A lone phenylalanine is the only aromatic side chain in a patch of leucine, valine, isoleucine and charged residues on our target, the large ribosomal subunit protein uL22 from the Patescibacteria group.

The target's sequence is: MAFEAKLKYLRISPRKVRLVADLVRGKKADEAQAILGFTVKRACLPVLKLLNSALANAKDVAQKDGSTLFISKITVDEGPTLKRILPRAKGKADRMMKRSSHITLVLDEKWPETEKVKKSKKVLNKKEESVVTDGENK

The starting minibinder, 68 residues long, is: DDDEDIEELIEELIRNFIYYVKKYKEAKKQGDPKRARKALYLVKLLYEALLTLMKKYEKLLEKRKKNQ

Folding the sequences together gives this model.
């Protein structure tokens, strides 16, 4: 099952956002959170918030946390560009382009494509997992 | 322009890498395996991110040299 979150009209250029997206593409969700948290660059925070939104959807809908999810897709599309002319001290007229970005982030389970569905084991693992994972301390 | 953003990110990740290597060494000295494992995990994540950025940076530097 895939969990999607989108952020539209982010007022950061797609090139800057793609730099961050490339860092986290294919990473586990908790690893991506750590990577994004190491920096305070403007593009990192919106991507982190978007990741957290997708994780919240996964928890609400399927009760899955970030340890079992990875970023299967993160795409950055160009949004509307606002063109402005800025006066300069040197008397040159510069065109300032206020670029924006649309980000799509998809979380997926660590799912091997070749592995068959094991419904009876899935039920048994649910019982064992609730005993084991609840005892983990920070 | 674009190189400045990636350079700043690389520098920030290097500072974090050095910081968590220190934390790892401190945790080992104190005999705190929980802290040591956490620090080592973060060091590994930072190393992988740095490799990714450094590859992108090398390509950008090649383009800049060709344009000069």
């Amino acid at each position: 099952m895939a969990f999607e979150a989108k952020l539209k009209y982010l007022r950061i250029s797609p090139r800057k956002v793609r730099l961050v997206a490339d860092l986290v593409r294919g990473k586990k969700a908790d690893e991506a959170q750590a990577i994004l948290g190491f920096t305070v660059k403007r593009a990192c925070l919106p991507v982190l918030k978007l990741l957290n939104s997708a994780l919240a959807n996964a928890k609400d809908v399927a009760q899955k946390d970030g340890s079992t999810l990875f970023i299967s897709k993160i795409t950055v599309d160009e949004g509307p560009t606002l063109k402005r002319i800025l006066p300069r001290a040197k008397g040159k007229a510069d065109r300032m382009m206020k670029r924006s970005s649309h980000i799509t982030l998809v979380l997926d389970e660590k799912w091997p494509e070749t592995e068959k569905v094991k419904k009876s084991k899935k039920v048994l693992n649910k019982k064992e997992e609730s005993v084991v994972t609840d005892g983990e301390n920070k | 322009d674009d190189d400045e953003d990636i350079e700043e990110l690389i520098e920030e990740l290097i500072r974090n890498f050095i910081y968590y290597v220190k934390k790892y060494k401190e945790a080992k000295k104190q005999g705190d395996p929980k802290r040591a494992r956490k620090a080592l995990y973060l060091v590994k994540l930072l190393y992988e991110a740095l490799l990714t950025l450094m590859k992108k940076y090398e390509k950008l530097l090649e383009k800049r040299k060709k344009n000069q």

Every structure and binding effect described here comes from computation, not from a laboratory test. Each step changes binder residues in the running best, which at first is the starting design.

Is the variant with arginine in place of Leu42, in the binder's second helix, worse at binding than the running best? Yes, it is predicted to be worse, so the change is dropped. Neither design settles into a reliable position on the target, leaving no contacts to explain the difference.

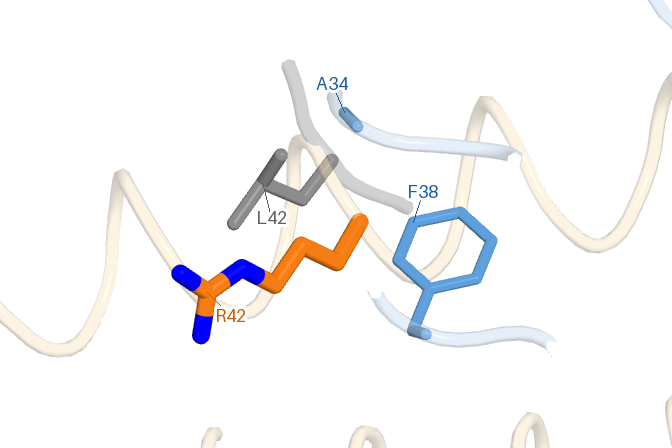
Arginine in place of Leu42 near target Ala34 and Phe38, with the old side chain gray, the new one orange and target residues blue. Only one of the repeated predictions is pictured each time, with dashes for its possible hydrogen bonds; the text goes by what most predictions agree on, which may be fewer bonds.

Does the binder attach better with arginine in place of both Leu42 and Lys44, asparagine in place of Ala49 and methionine in place of Leu53? Yes, predicted attachment improves, and this becomes the running best. The second helix now has a definite seat. Arg42 lies against target Phe38, and Arg44 forms a salt bridge with target Glu31. Asn49 touches target Leu23 and hydrogen-bonds to target Lys27, while Met53 covers target Asp22 and Leu23. Arg42 did not help alone, so the gain presumably needs at least one of its companions.

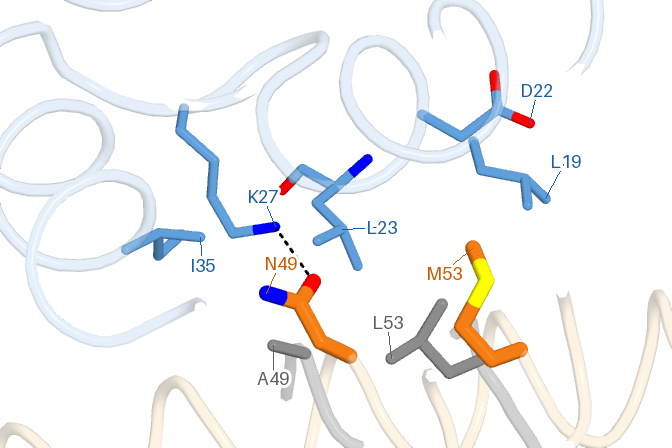
Methionine in place of Leu53 and asparagine in place of Ala49, with target Asp22, Leu23 and Lys27.

Should you prioritize serine in place of Asp5, phenylalanine in place of Leu9, alanine in place of Asn16 and lysine in place of Tyr41? No, predicted binding falls sharply, with no dependable binding position left. In the first helix, Asp5 and Leu9 rest on target Leu19 and Leu23 respectively, and Asn16 hydrogen-bonds to the backbone of target Phe38, which an alanine side chain cannot do. Binder Tyr41 only grazes target Asp30 and Glu31. The blame cannot be divided.

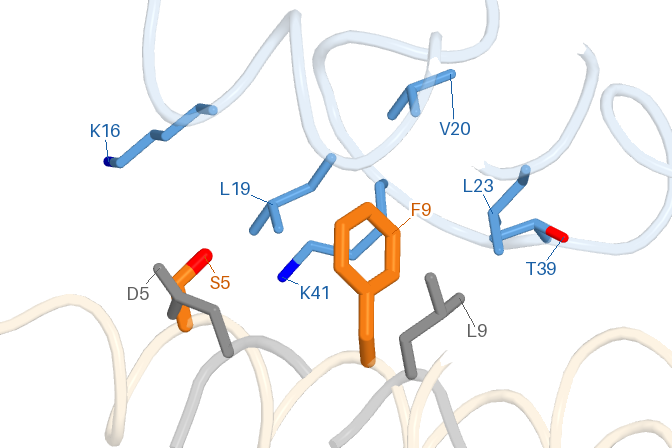
Phenylalanine in place of Leu9 and serine in place of Asp5, with target Lys16, Leu19 and Leu23.

What's the verdict on aspartate in place of Glu8 with methionine in place of Lys38? Neutral: predicted binding is about the same, and the running best stands. Either acid at position 8 just brushes target Lys41, and binder position 38 has no lasting contact before or after.

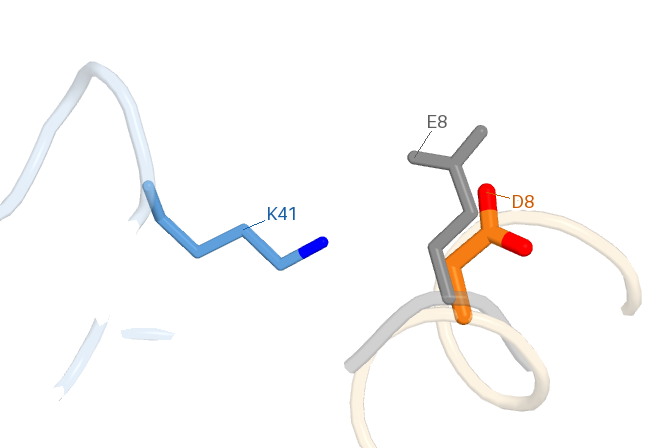
Aspartate in place of Glu8, with target Lys41.

Would glutamine in place of Asp5 and valine in place of Leu46 compromise the binder's hold? Yes, severely in the prediction, which no longer places the binder with confidence. Asp5 lies against target Leu19, and Leu46 against target Phe38. Losing a negative charge near the target's basic residues may matter, but neither change is tested alone.

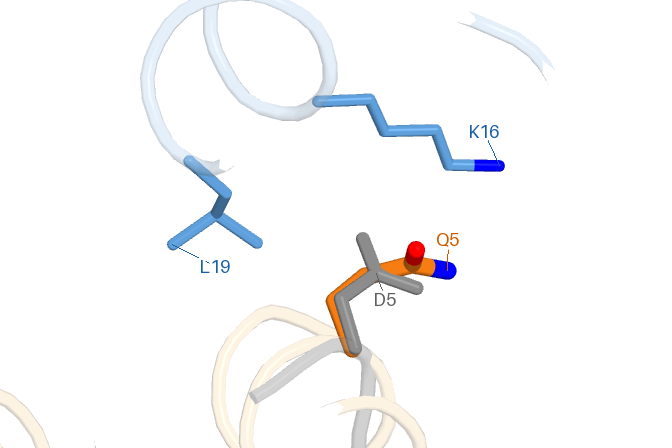
Glutamine in place of Asp5, laid onto the earlier pose, with target Lys16 and Leu19.

What's the effect of serine in place of Glu8 and phenylalanine in place of Leu45? Strongly negative for predicted binding, and the binder's placement becomes uncertain. Glu8 hardly reaches target Lys41, whereas Leu45 nestles among target Glu31, Ile35 and Phe38. A rigid ring may fit that space poorly, though the serine could contribute.

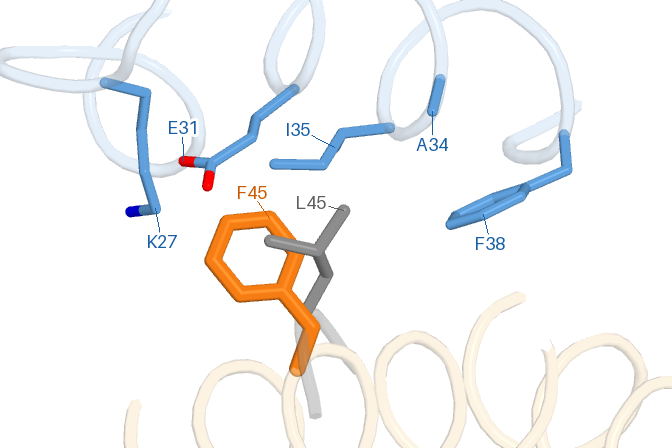
Phenylalanine in place of Leu45, with target Glu31, Ile35 and Phe38.

Is binding worse with glutamate in place of Asp2 and methionine in place of Leu9? No, it is predicted to be better, and both changes are kept. Glu2 gives up the aspartate's salt bridge and only skims target Arg15. Where Leu9 meets target Leu23, Met9 also reaches target Leu19 and Lys41, and binder Met53 gains contact with that same Leu19. The flexible methionine spreading over this greasy patch is a plausible, though unproven, cause.

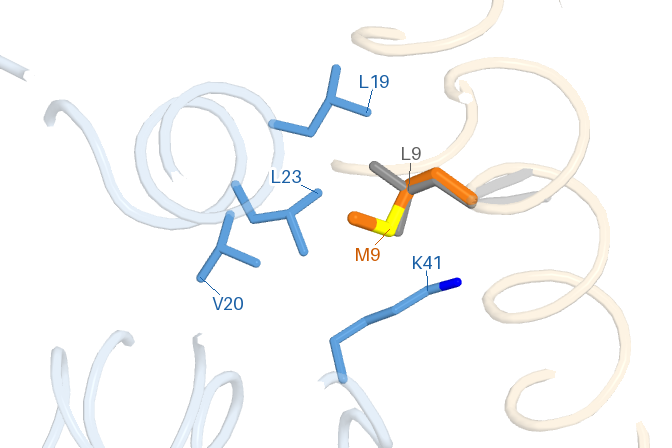
Methionine in place of Leu9, the old binder laid onto the new pose, with target Leu19, Val20, Leu23 and Lys41.

Can you say whether the binder attaches better with phenylalanine in place of Tyr20? Yes, it is expected to, and the change is carried forward. Both rings lie against target Phe38 and differ only by a hydroxyl. Elsewhere, binder Leu13 gains contact with target Leu23 and Asn49 hydrogen-bonds to that leucine's backbone, while Leu45 loses touch with target Phe38. Removing the hydroxyl seems to let the binder settle a little differently.

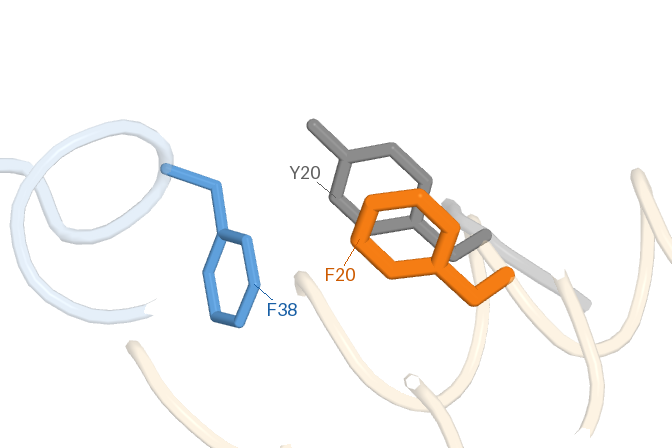
Phenylalanine in place of Tyr20, with target Phe38.

Does lysine in place of Glu12 deserve priority? No, computed binding drops steeply and no clear docking position remains. Glu12, in the first helix, leans on the target's loop residue Val40 and hydrogen-bonds to its backbone. Lysine reverses the charge close to target Lys41, so repulsion is a reasonable inference.

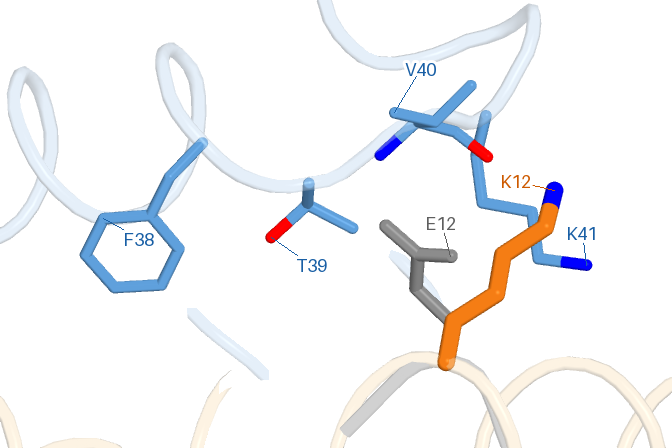
Lysine in place of Glu12, laid onto the earlier pose, with target Val40 and Lys41.

What's the verdict on aspartate in place of Leu45, tryptophan in place of Asn49, lysine in place of Met53 and tyrosine in place of Lys56? Very unfavourable, with much weaker predicted binding and no settled position. Charges replace the nonpolar side chains that meet target Ile35, Leu19 and Leu23. A bulky ring displaces Asn49 and its hydrogen bonds, and Lys56's salt bridge with target Asp22 goes too. Any of these could be costly.

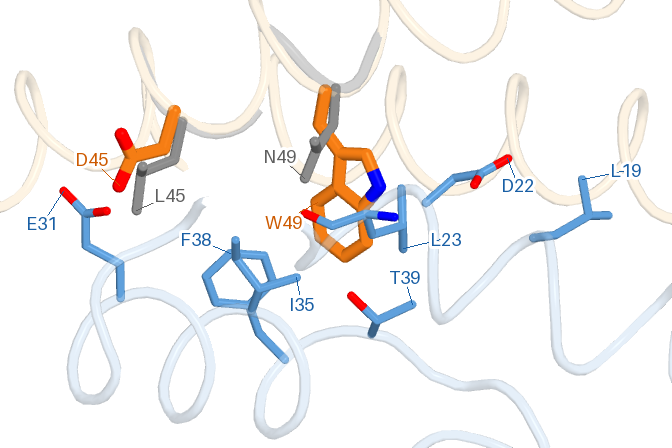
Tryptophan in place of Asn49 and aspartate in place of Leu45, laid onto the earlier pose, with target Leu23, Glu31 and Ile35.

Would valine in place of Leu51 loosen the hold? Unlikely; the modelled hold stays about the same, and the running best keeps its leucine. Though in the second helix, neither side chain makes consistent contact with the target.

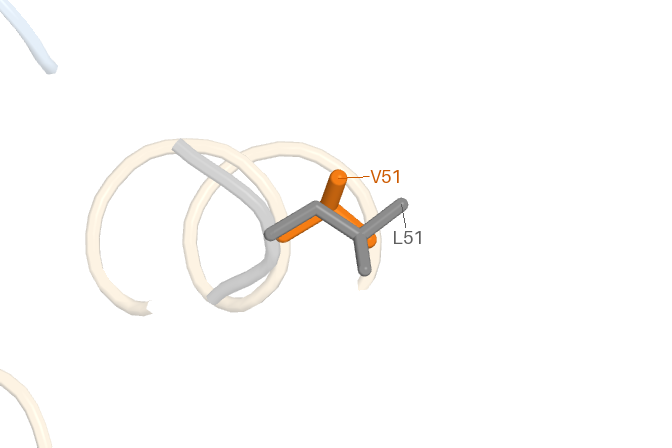
Valine in place of Leu51, with no target residue close enough to draw.

What's the predicted effect of serine in place of Asp1 and threonine in place of Leu46? Positive, and both join the running best. The contacts do not explain why. Ser1, at the binder's tip, loses a salt bridge with target Arg15, and Thr46 only grazes target Phe38, which the leucine lay against. Evidently a small side chain can be tolerated at 46.

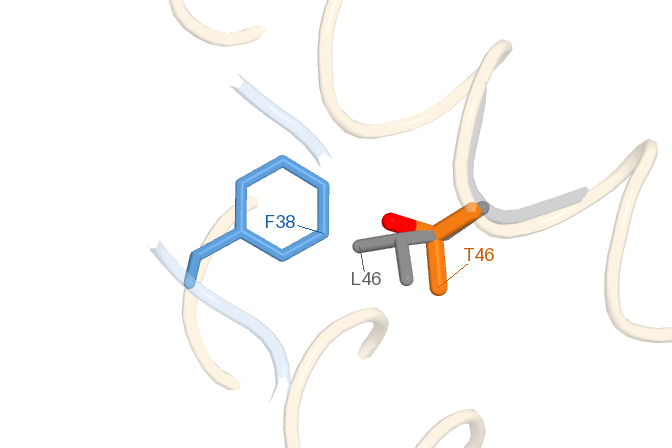
Threonine in place of Leu46, with target Phe38.

Is the binder worse with alanine in place of Asp5, glutamate in place of Phe20 and phenylalanine in place of both Tyr41 and Leu45? Yes, it is predicted to be far worse, and cannot be placed reliably. Asp5 by now forms a salt bridge with target Arg15, which alanine cannot supply. Glutamate puts a charge where a ring meets target Phe38, and both remaining changes disturb side chains resting on target Glu31. No single culprit can be named.

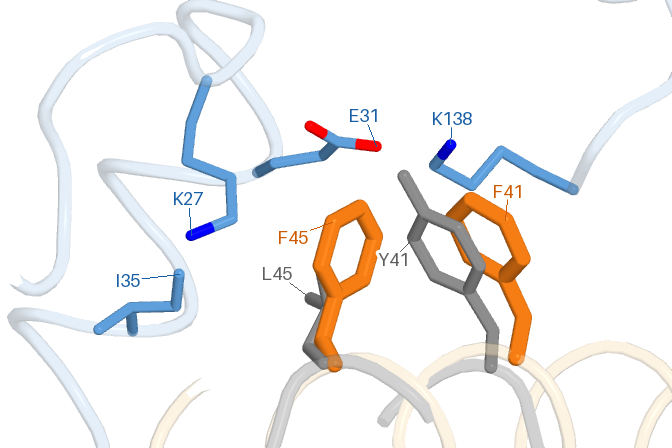
Phenylalanine in place of Leu45 and Tyr41, laid onto the earlier pose, with target Lys27, Glu31 and Ile35.

Does the binder attach better with tyrosine in place of Phe20 and leucine in place of Asn49? No, it is expected to attach much less well. Tyr20 still meets target Phe38. Leu49 touches target Leu23 and Ile35 but cannot make asparagine's hydrogen bonds to target Lys27 and the Leu23 backbone. Binder Leu45 regains target Phe38, while Met9 loses target Val20 and Met53 loses target Leu19. The lost hydrogen bonds probably matter, but the variant also undoes an earlier gain at 20.

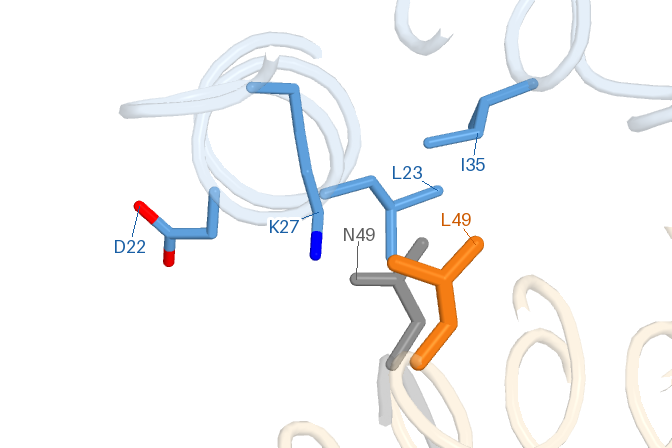
Leucine in place of Asn49, with target Leu23, Lys27 and Ile35.

Should glycine in place of Ile6 and valine in place of Phe20 be a priority? No, predicted binding falls a long way, and the binder's position is unresolved. Ile6 covers target Leu19 and Phe20 covers target Phe38. Both changes strip away nonpolar surface, and glycine may also weaken the first helix.

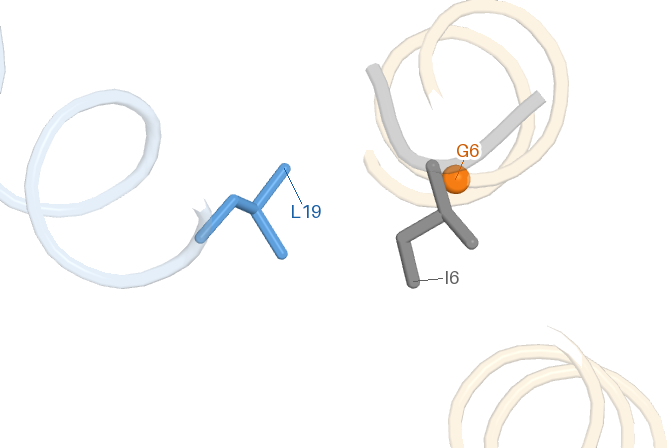
Glycine in place of Ile6, laid onto the earlier pose, with target Leu19.

What's the verdict on lysine in place of both Glu12 and Glu48? Strongly unfavourable in the prediction, with no trustworthy placement. Glu12's hydrogen bond to the target Val40 backbone is lost, while Glu48 has only a marginal contact with target Lys27 to lose. Lysine at 12 was damaging alone, so it could account for the whole result.

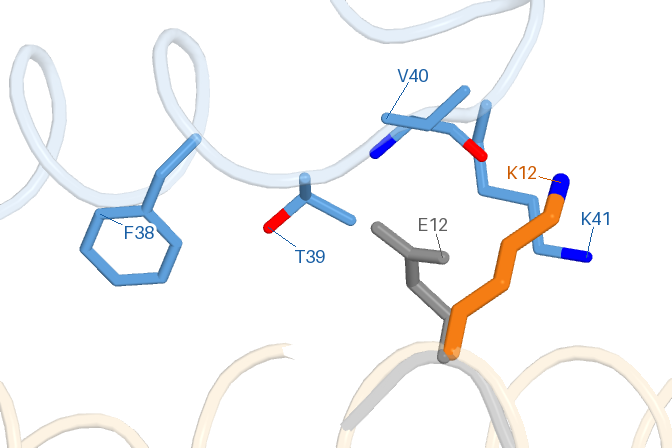
Lysine in place of Glu12, laid onto the earlier pose, with target Thr39, Val40 and Lys41.

Would alanine in place of Ile6 and glutamine in place of Glu12 compromise the hold? Yes, the predicted hold weakens, and the pair is set aside. Ala6 scarcely reaches target Leu19, against which isoleucine sits snugly. Gln12 stays on target Val40 but loses the backbone hydrogen bond. Either loss might be responsible.

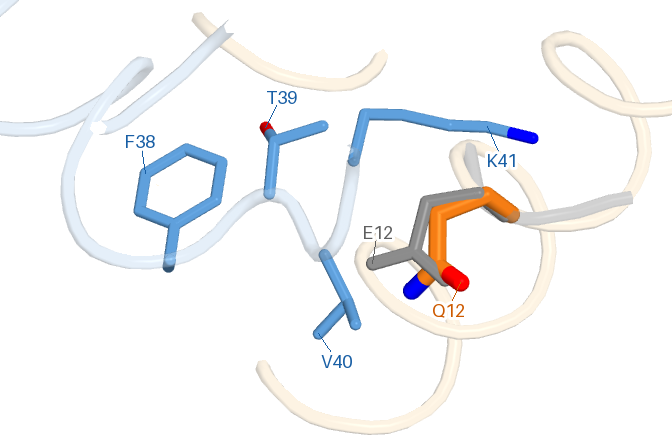
Glutamine in place of Glu12, with target Val40 and Lys41.

What's the effect of threonine in place of Glu12 and alanine in place of Tyr47? Positive for predicted binding, making this the running best. Thr12 leaves target Val40 and rests against target Lys41, and binder Leu45 recovers its contact with target Phe38. Position 47 has no stable target contact either way, though it could act indirectly. Glutamate's hydrogen bond is thus dispensable here, hinting that lysine's trouble at 12 was its charge or length.

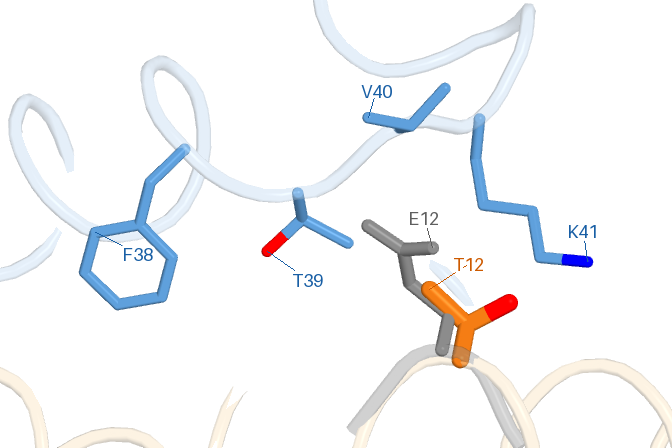
Threonine in place of Glu12, with target Val40 and Lys41.

Is the variant with tryptophan in place of Glu8 and methionine in place of Leu45 worse at binding? Yes, far worse by prediction, with no well-defined position on the target. A large ring replaces an acid that just brushes target Lys41, and methionine replaces the branched side chain fitted among target Glu31, Ile35 and Phe38. Every variant lacking Leu45 fares badly, though each carries other changes too.

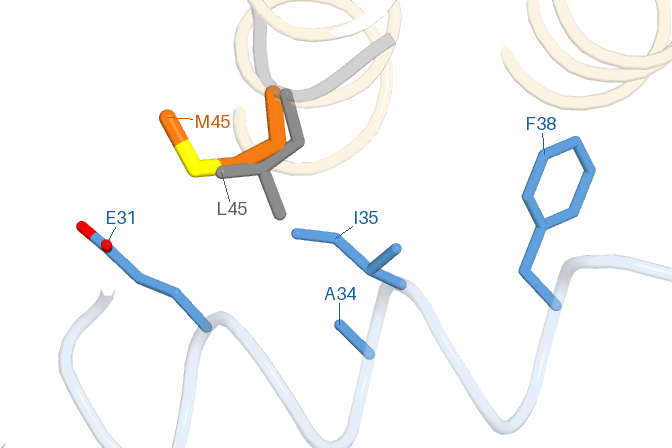
Methionine in place of Leu45, with target Glu31, Ile35 and Phe38.

The best design overall is the one that gained Thr12 and Ala47. It is predicted to bind far better than the start, with a confidently modelled interface.

Its sequence is: SEDEDIEEMIETLIRNFIYFVKKYKEAKKQGDPKRARKALYRVRLTAENLLTMMKKYEKLLEKRKKNQ

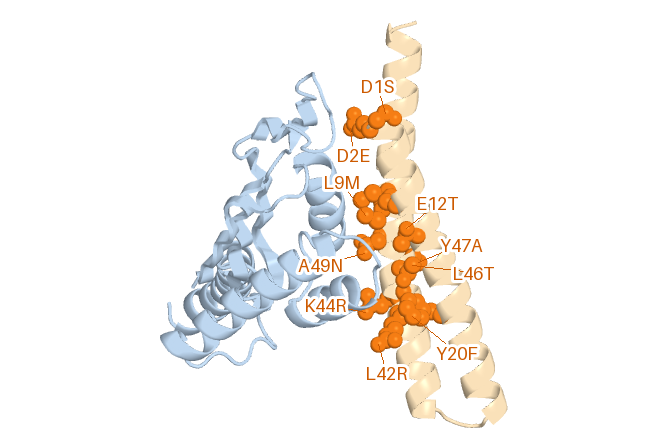
The final complex, target pale blue and binder pale orange, with side chains that differ from the start as orange spheres.

For this target, the predictions favor two helices with a nonpolar centre. Binder Ile6, Met9 and Met53 cover the patch around target Leu19 and Leu23. Phe20, preferred to tyrosine, joins Arg42 and Leu45 around target Phe38, and Leu45 also meets target Ile35.

Around that centre they favor matched polar partners: binder Asp5 for target Arg15, Arg44 for target Glu31 and Lys56 for target Asp22. Asn16 and Asn49 hydrogen-bond to the target's backbone, Asn49 also engages target Lys27, and a small, neutral threonine at 12 rests on target Lys41.

The clearest thing to avoid is lysine at binder position 12. With less certainty, since the changes came in groups, the predictions also discourage shrinking Ile6 or Phe20, removing Asp5's charge, replacing Leu45 and making position 49 hydrophobic.